Student: The target is a DUF2155 domain-containing protein from Alphaproteobacteria, possibly just one domain of it. Where does the binder sit?

Tutor: Along an exposed strand and the loops nearby. Every structure and binding verdict here comes from computation, not experiment.

Student: The target sequence is: MTFDSLLSNEIIKGEGIVLRVLNKITTQKVYIVMPLSQKLELDNSEIIIYSCLRIENEGIPDEIALMKHTRRNENKSKDFLGWIFRSSKYLNSPTNPIFDFKLEECLIKDPIFMKELRTYQK

The starting design, a 66-residue minibinder, is: DSKYKIIVIIYFFRDPNGKTPIRKIIIRRETPDGVIETRIDASGKSDKEVFDLAQEELEEAEKEAQ

The two are predicted to dock like this:
């Protein structure tokens, strides 16, 4: 008997991500729509999302993303490589003096084929 | 303070055919009369140029909403 027999879970692998980037200085938000494994350069920072998973269960589905965040001019020991959670950005997130990153949505299909954008909350 | 809600979205895609990376900036204004989207093609610009342009557009939109 496995732990899964007590919870109905399904993991769906996405092909892209919507990442919310908050500038903590200006309080402005930008939503980045990009495929996985694509490097995003933002000021002195480099971000790559290697995986974005939707976890289906009997309740409200959650999503997680494997994020790499590095800053130029810093030791590699300060690199972030870890899972970030849609449900709570504060549990595990990179430290950046300017930006705050939140997983907004995992995109199941390659976003280059999207026809409409979703409305995002502020 | 703002008359309407402004949302900035950047499409940040690799070109599937190996050509110019696709960069598209969308400024979405949610006004009392409906939604207005301005779509700006920023393909061929560096990541920094794209974010600088998006920030400039957002700042102008916020001033207009005041």

Tutor: The binder's first strand pairs with the target's backbone at Tyr31 and Val33, and its helix lies alongside. Each variant is compared with the working design, the best so far.

Student: Is Glu62 to Ala likely to make the binder stickier toward the target?

Tutor: No, likely less sticky. Glu62, on the helix, grazes the target's Gln28, while Ala makes no lasting contact. The binder's Arg14 also loses its hydrogen bond to the backbone of target Leu36.

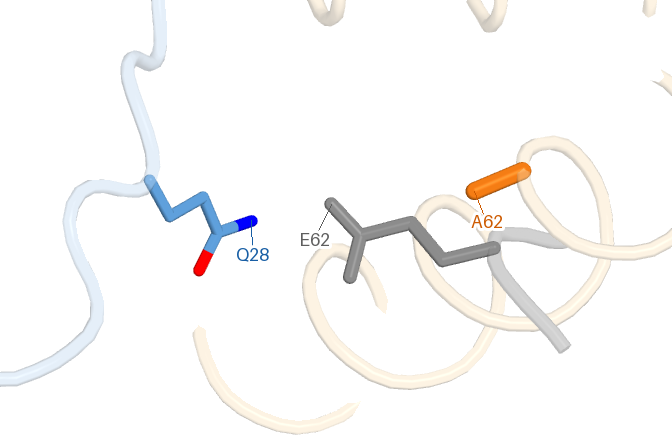
Glu62 to Ala near Gln28, with the old side chain gray, the new one orange and target residues blue. Throughout, dashed lines are the polar contacts of just the one model drawn; the discussion ignores those that don't recur across predictions.

Student: True or false: with Glu62 to Asp, the binder no longer binds as well as the working design.

Tutor: True, it is predicted to bind less well, with the same losses. Asp keeps the charge, so Glu's length may matter. Glu62 stays.

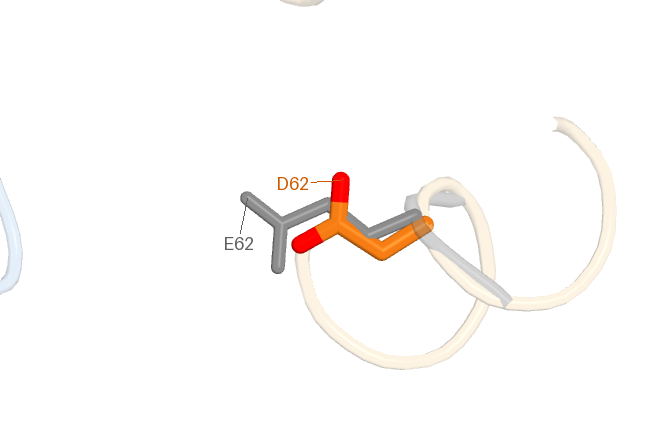
Glu62 to Asp, with the old binder laid onto the new pose and no target residue close enough to draw.

Student: Does Asp47 to Lys hurt or help binding?

Tutor: It hurts badly in the prediction. Asp47, on the helix, hydrogen-bonds to the backbone of target Glu41. Lys might seem a better neighbor for that acid, but no reliable pose emerges. The backbone bond probably outweighs the charge repulsion.

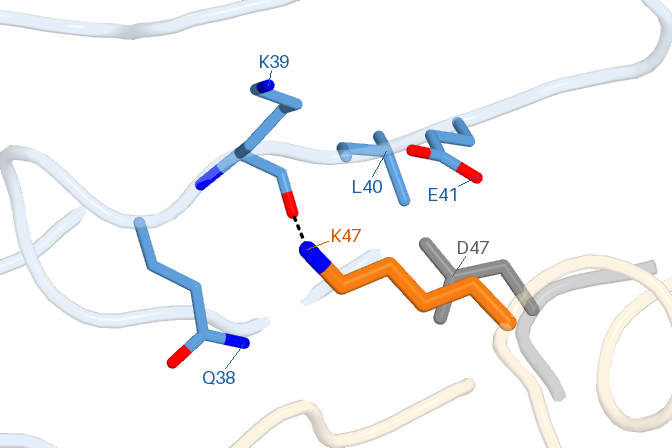
Asp47 to Lys beside target Lys39, Leu40 and Glu41.

Student: Are Ile9 to Leu and Gln55 to Asp together harmful or helpful to the complex?

Tutor: Harmful, as modelled. Strand position 9 skims target Tyr31 and Val33 either way, and Asp55 on the helix settles against target Gln28. But binder Tyr11 leaves target Leu117, and the Arg14 bond to Leu36 goes. Neither mutation can be blamed alone.

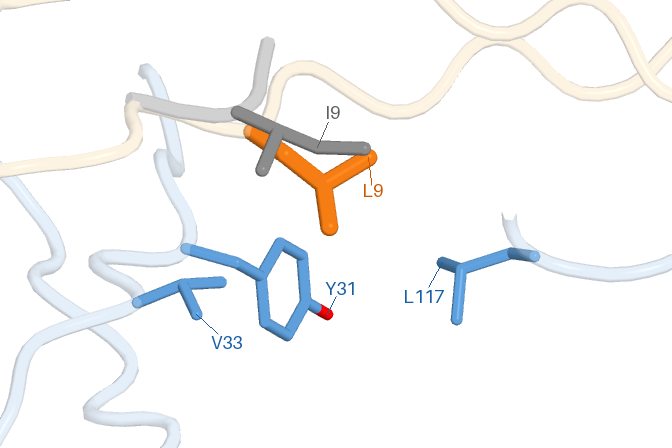
Ile9 to Leu near target Tyr31, Val33 and Leu117.

Student: Is Gln55 to Met likely to make the binder stickier?

Tutor: Yes, likely stickier. Gln only brushes target Thr26 and Gln28, whereas Met rests on Gln28 and Val30. A flexible, nonpolar chain plausibly covers that valine better, though binder Ile26 loses touch with target Leu117. Met55 joins the working design.

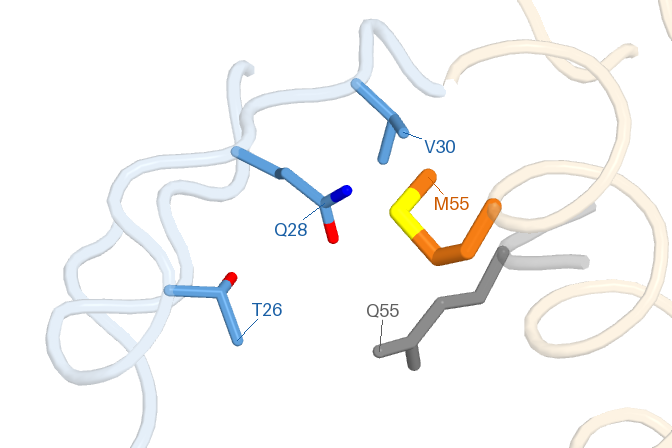
Gln55 to Met among target Thr26, Gln28 and Val30.

Student: True or false: with Phe12 to Ile, the binder no longer binds as well.

Tutor: False; it is predicted to bind better, and Ile12 is kept. Phe lies against target Ile32 and Leu40, while Ile leans on Gln38 and preserves the backbone pairing with Val33. Binder Arg28 gains a bond to the backbone of target Arg118, but other contacts go. Ile's liking for strands may help more than the contacts reveal.

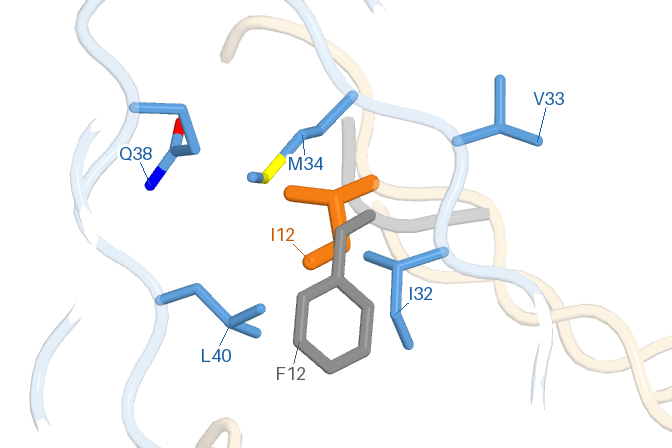
Phe12 to Ile near target Ile32, Val33, Gln38 and Leu40.

Student: Does Arg14 to Leu hurt or help?

Tutor: It is expected to hurt. In the working design, this loop arginine lies on target Pro35 and forms a salt bridge with Asp110. Leu offers a backbone hydrogen bond to Gln38 instead, probably too little to replace the charge pair.

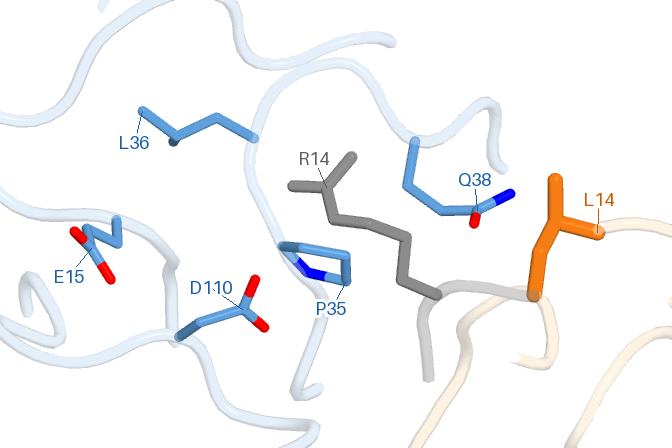
Arg14 to Leu near target Pro35, Gln38 and Asp110.

Student: Is Val8 to Ile harmful or helpful?

Tutor: Harmful, by prediction. Both strand residues touch target Val30 and pair with the Tyr31 backbone, so the contacts don't explain it.

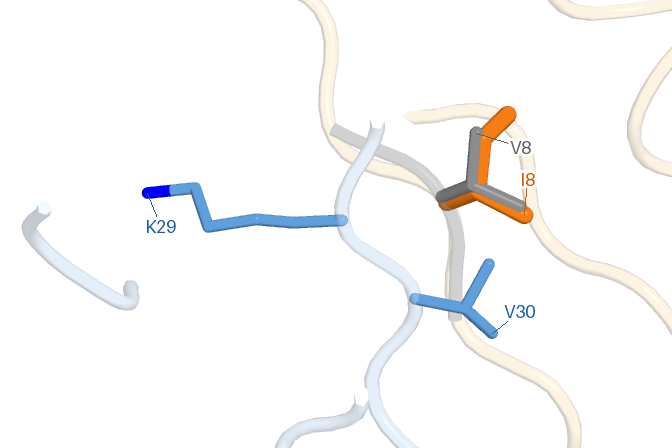
Val8 to Ile beside target Lys29 and Val30.

Student: Are Arg14 to Tyr and Glu30 to Ala likely to make it stickier?

Tutor: No, likely far less sticky. Tyr14 meets target Gln38 but, like Leu, gives up Pro35 and the salt bridge. Binder position 30, on the second strand, stays clear of the target, though it could still share the blame.

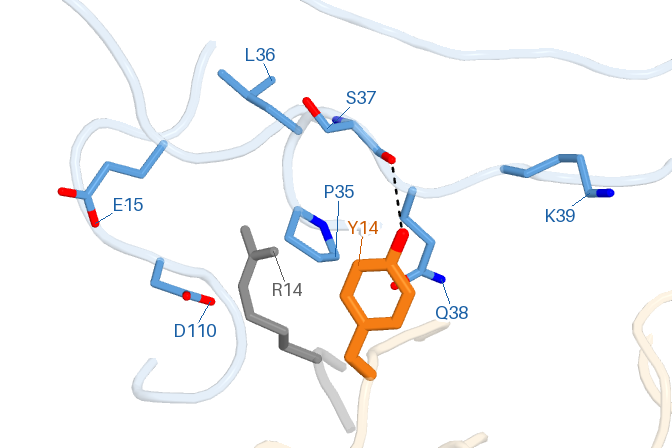
Arg14 to Tyr near target Pro35, Gln38 and Asp110.

Student: True or false: with Lys48 to Trp and Phe51 to Leu, the binder no longer binds as well.

Tutor: False; predicted binding improves, and both enter the working design. Lys48 has no stable contact, while Trp lies on target Leu42 and Asp43 and bonds backbone to backbone with Glu41. Position 51 trades Leu42 for Val21 and Phe99. The helix seems to cover more hydrophobic surface, but the credit can't be divided.

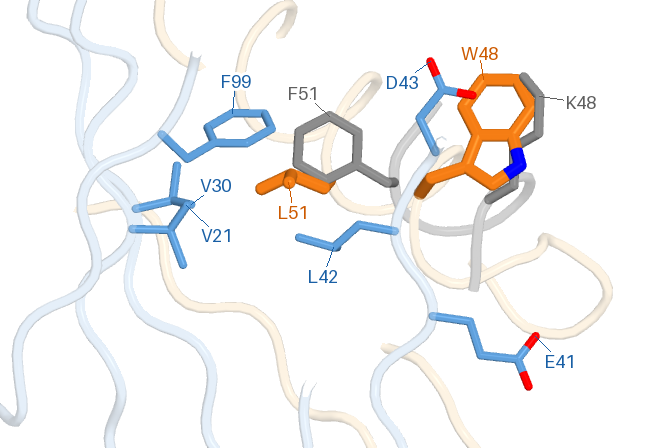
Lys48 to Trp and Phe51 to Leu among target Val21, Glu41, Leu42, Asp43 and Phe99.

Student: Does Glu59 to Arg hurt or help?

Tutor: Neither, as computed. Both only graze target Gln28 from the helix, so charge seems unimportant here. Glu59 stays.

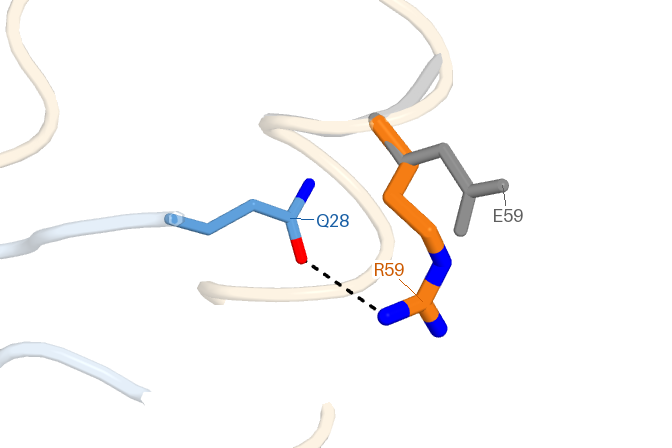
Glu59 to Arg near target Gln28.

Student: Are Ser2 to Pro and Ile25 to Val harmful or helpful?

Tutor: Neither; the prediction is roughly neutral, and they aren't kept. These positions, in a loop and the second strand, don't engage the target before or after.

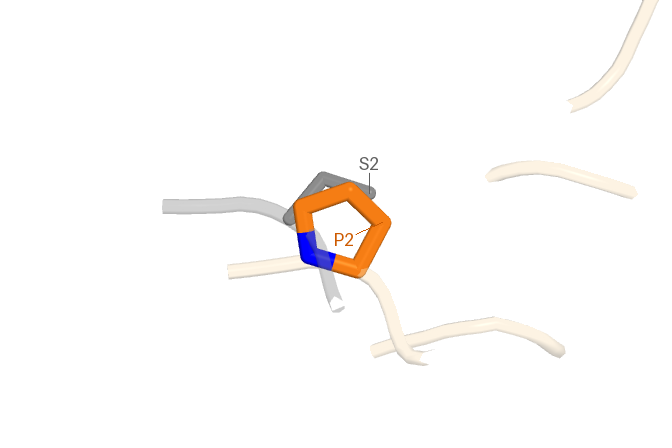
Ser2 to Pro, with no target residue close enough to draw.

Student: Is Ile7 to Glu likely to make it stickier?

Tutor: No, likely unchanged. Ile7, on the first strand, rests on target Tyr31 and Glu doesn't, so that contact looks dispensable. The working design still keeps Ile7.

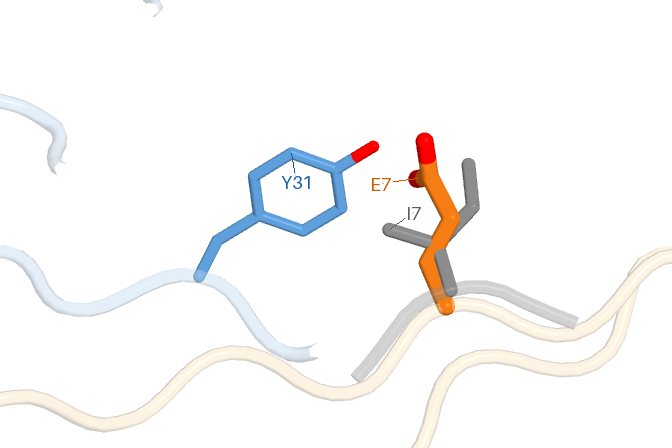
Ile7 to Glu beside target Tyr31.

Student: True or false: with Ile9 to Val, the binder no longer binds as well.

Tutor: False; it is expected to bind just as well. Val sits against target Tyr31 and Tyr120, where Ile only skims Tyr31 and Val33, but binder Ile10 loses target Val30. The changes may cancel, and Ile9 stays.

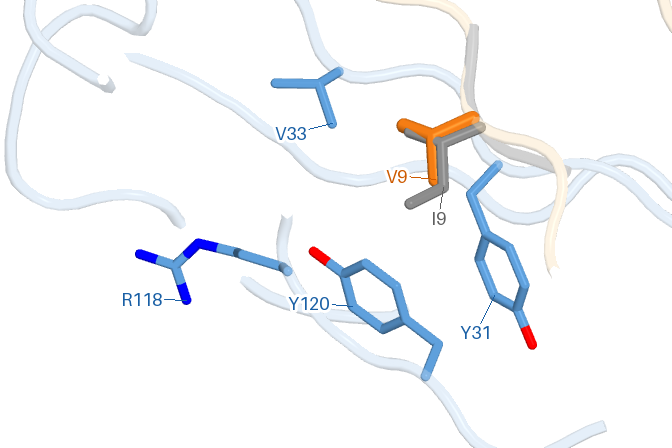
Ile9 to Val near target Tyr31, Val33 and Tyr120.

Student: Does Ile7 to Glu together with Arg29 to Ile hurt or help?

Tutor: It hurts greatly in the model. Glu7 leaves target Tyr31 and brushes Arg118, Thr119 and Tyr120. Since Glu7 alone is neutral, suspicion falls on Ile29 or the combination. Position 29, on the second strand, has no lasting target contact either way, so any effect may run through the binder's fold.

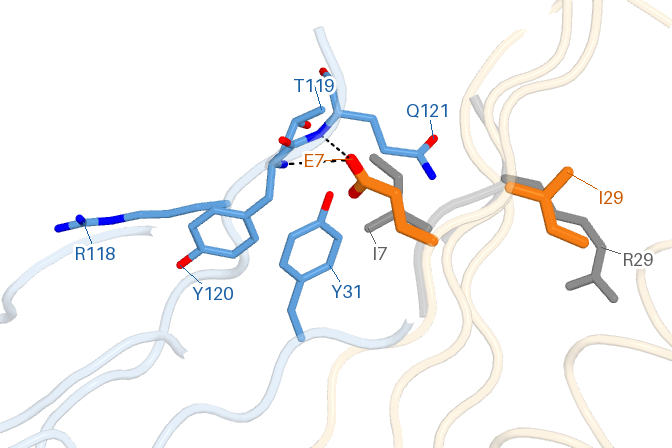
Ile7 to Glu and Arg29 to Ile, with target Tyr31, Arg118, Thr119 and Tyr120.

Student: Are Asp47 to Gly and Glu62 to Ser harmful or helpful?

Tutor: Predicted to be very harmful, with no trustworthy placement of the binder. Gly removes the side chain that meets target Leu40 and Glu41, and may loosen the helix. Ser replaces the Glu that grazes Gln28. Both positions are sensitive alone, so both may contribute.

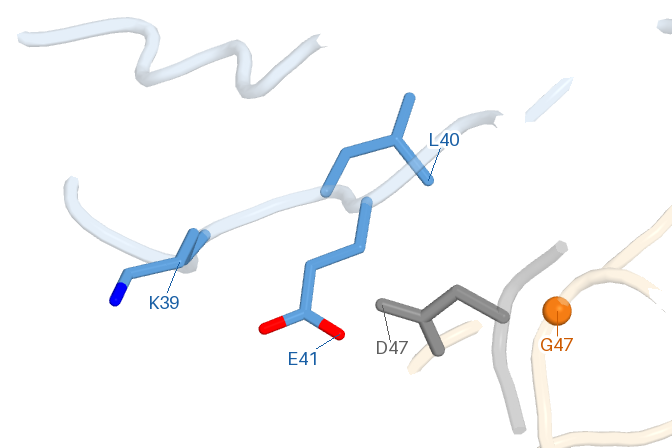
Asp47 to Gly beside target Lys39, Leu40 and Glu41.

Student: Is Phe13 to Met likely to make it stickier?

Tutor: No, likely unchanged, so Phe13 stays. From the first strand, Met keeps Phe's contacts with target Pro111 and Ile112 and adds Pro35 and Leu117. This nonpolar patch apparently doesn't require a ring.

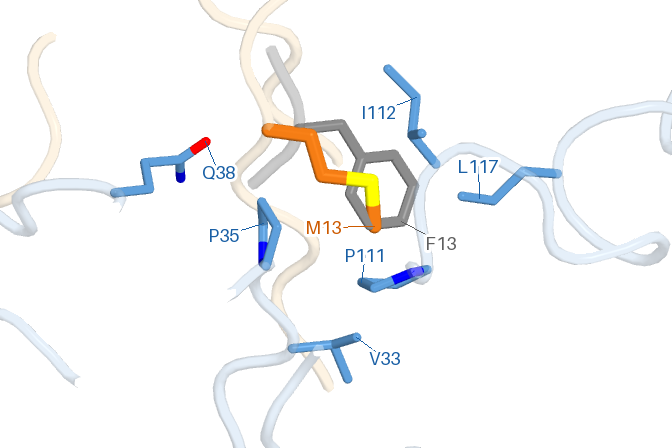
Phe13 to Met among target Pro35, Pro111, Ile112 and Leu117.

Student: True or false: with Ile10 to Phe, the binder no longer binds as well.

Tutor: True, predicted binding is far weaker. Ile10 nestles against target Val30 and Ile32, and its backbone pairs with Tyr31 and Val33. With Phe the pose shifts, those bonds vanish, and the residue merely brushes Val33. The ring is probably too bulky.

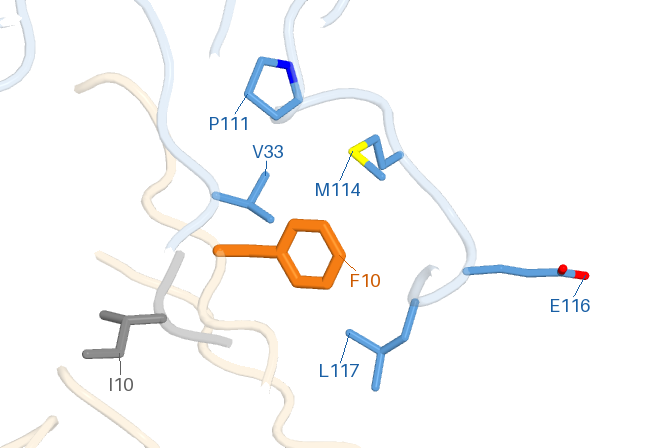
Ile10 to Phe near target Val33, Met114 and Leu117, with the old binder laid onto the new pose.

Student: Does Ile9 to Trp hurt or help?

Tutor: Neither, in the prediction, and it isn't kept. Like Val, Trp goes beyond Ile's light touch to rest on target Tyr31 and Tyr120. There seems to be room here, but no reward for filling it.

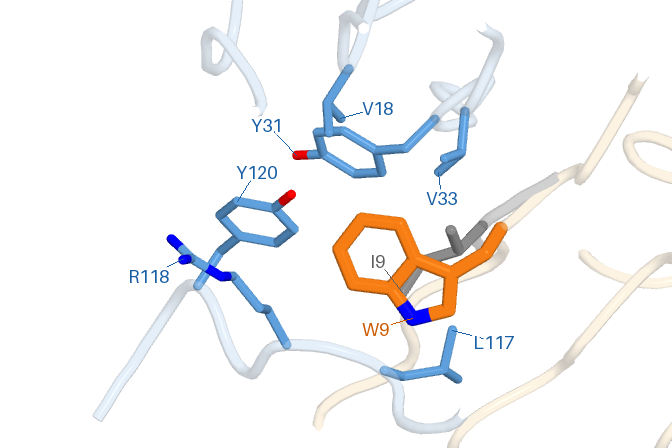
Ile9 to Trp near target Tyr31, Val33 and Tyr120.

Student: Which design comes out best?

Tutor: The one carrying Phe12 to Ile, Lys48 to Trp, Phe51 to Leu and Gln55 to Met. It is predicted to bind far better than the start, with a confidently modelled interface.

Its sequence is: DSKYKIIVIIYIFRDPNGKTPIRKIIIRRETPDGVIETRIDASGKSDWEVLDLAMEELEEAEKEAQ

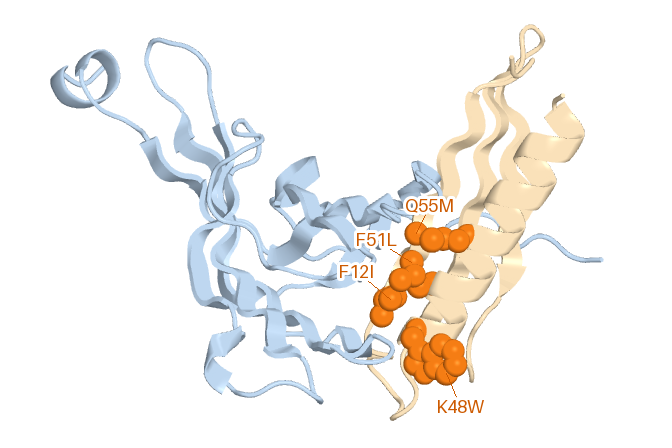
The final complex, with the target pale blue, the binder pale orange and the changed side chains as orange spheres.

Student: So what does this target want from a binder?

Tutor: The predictions favor a strand that pairs with target Tyr31 and Val33 through compact, branched residues: Val8, Ile10 and Ile12. Next, Phe or Met at binder position 13 covers target Pro111 and Ile112. Arg is preferred at 14, although its salt bridge is absent from the final model.

On the helix, they favor Asp47 against the backbone of target Glu41, and nonpolar side chains beyond it: Trp48 on Leu42 together with Leu51 on Val21 and Phe99, and Met55 on Val30.

Binder positions 7, 9 and 59 look tolerant. The predictions argue against extra bulk at 8 or 10, replacing Asp47, shortening Glu62, and combining Glu7 with Ile29.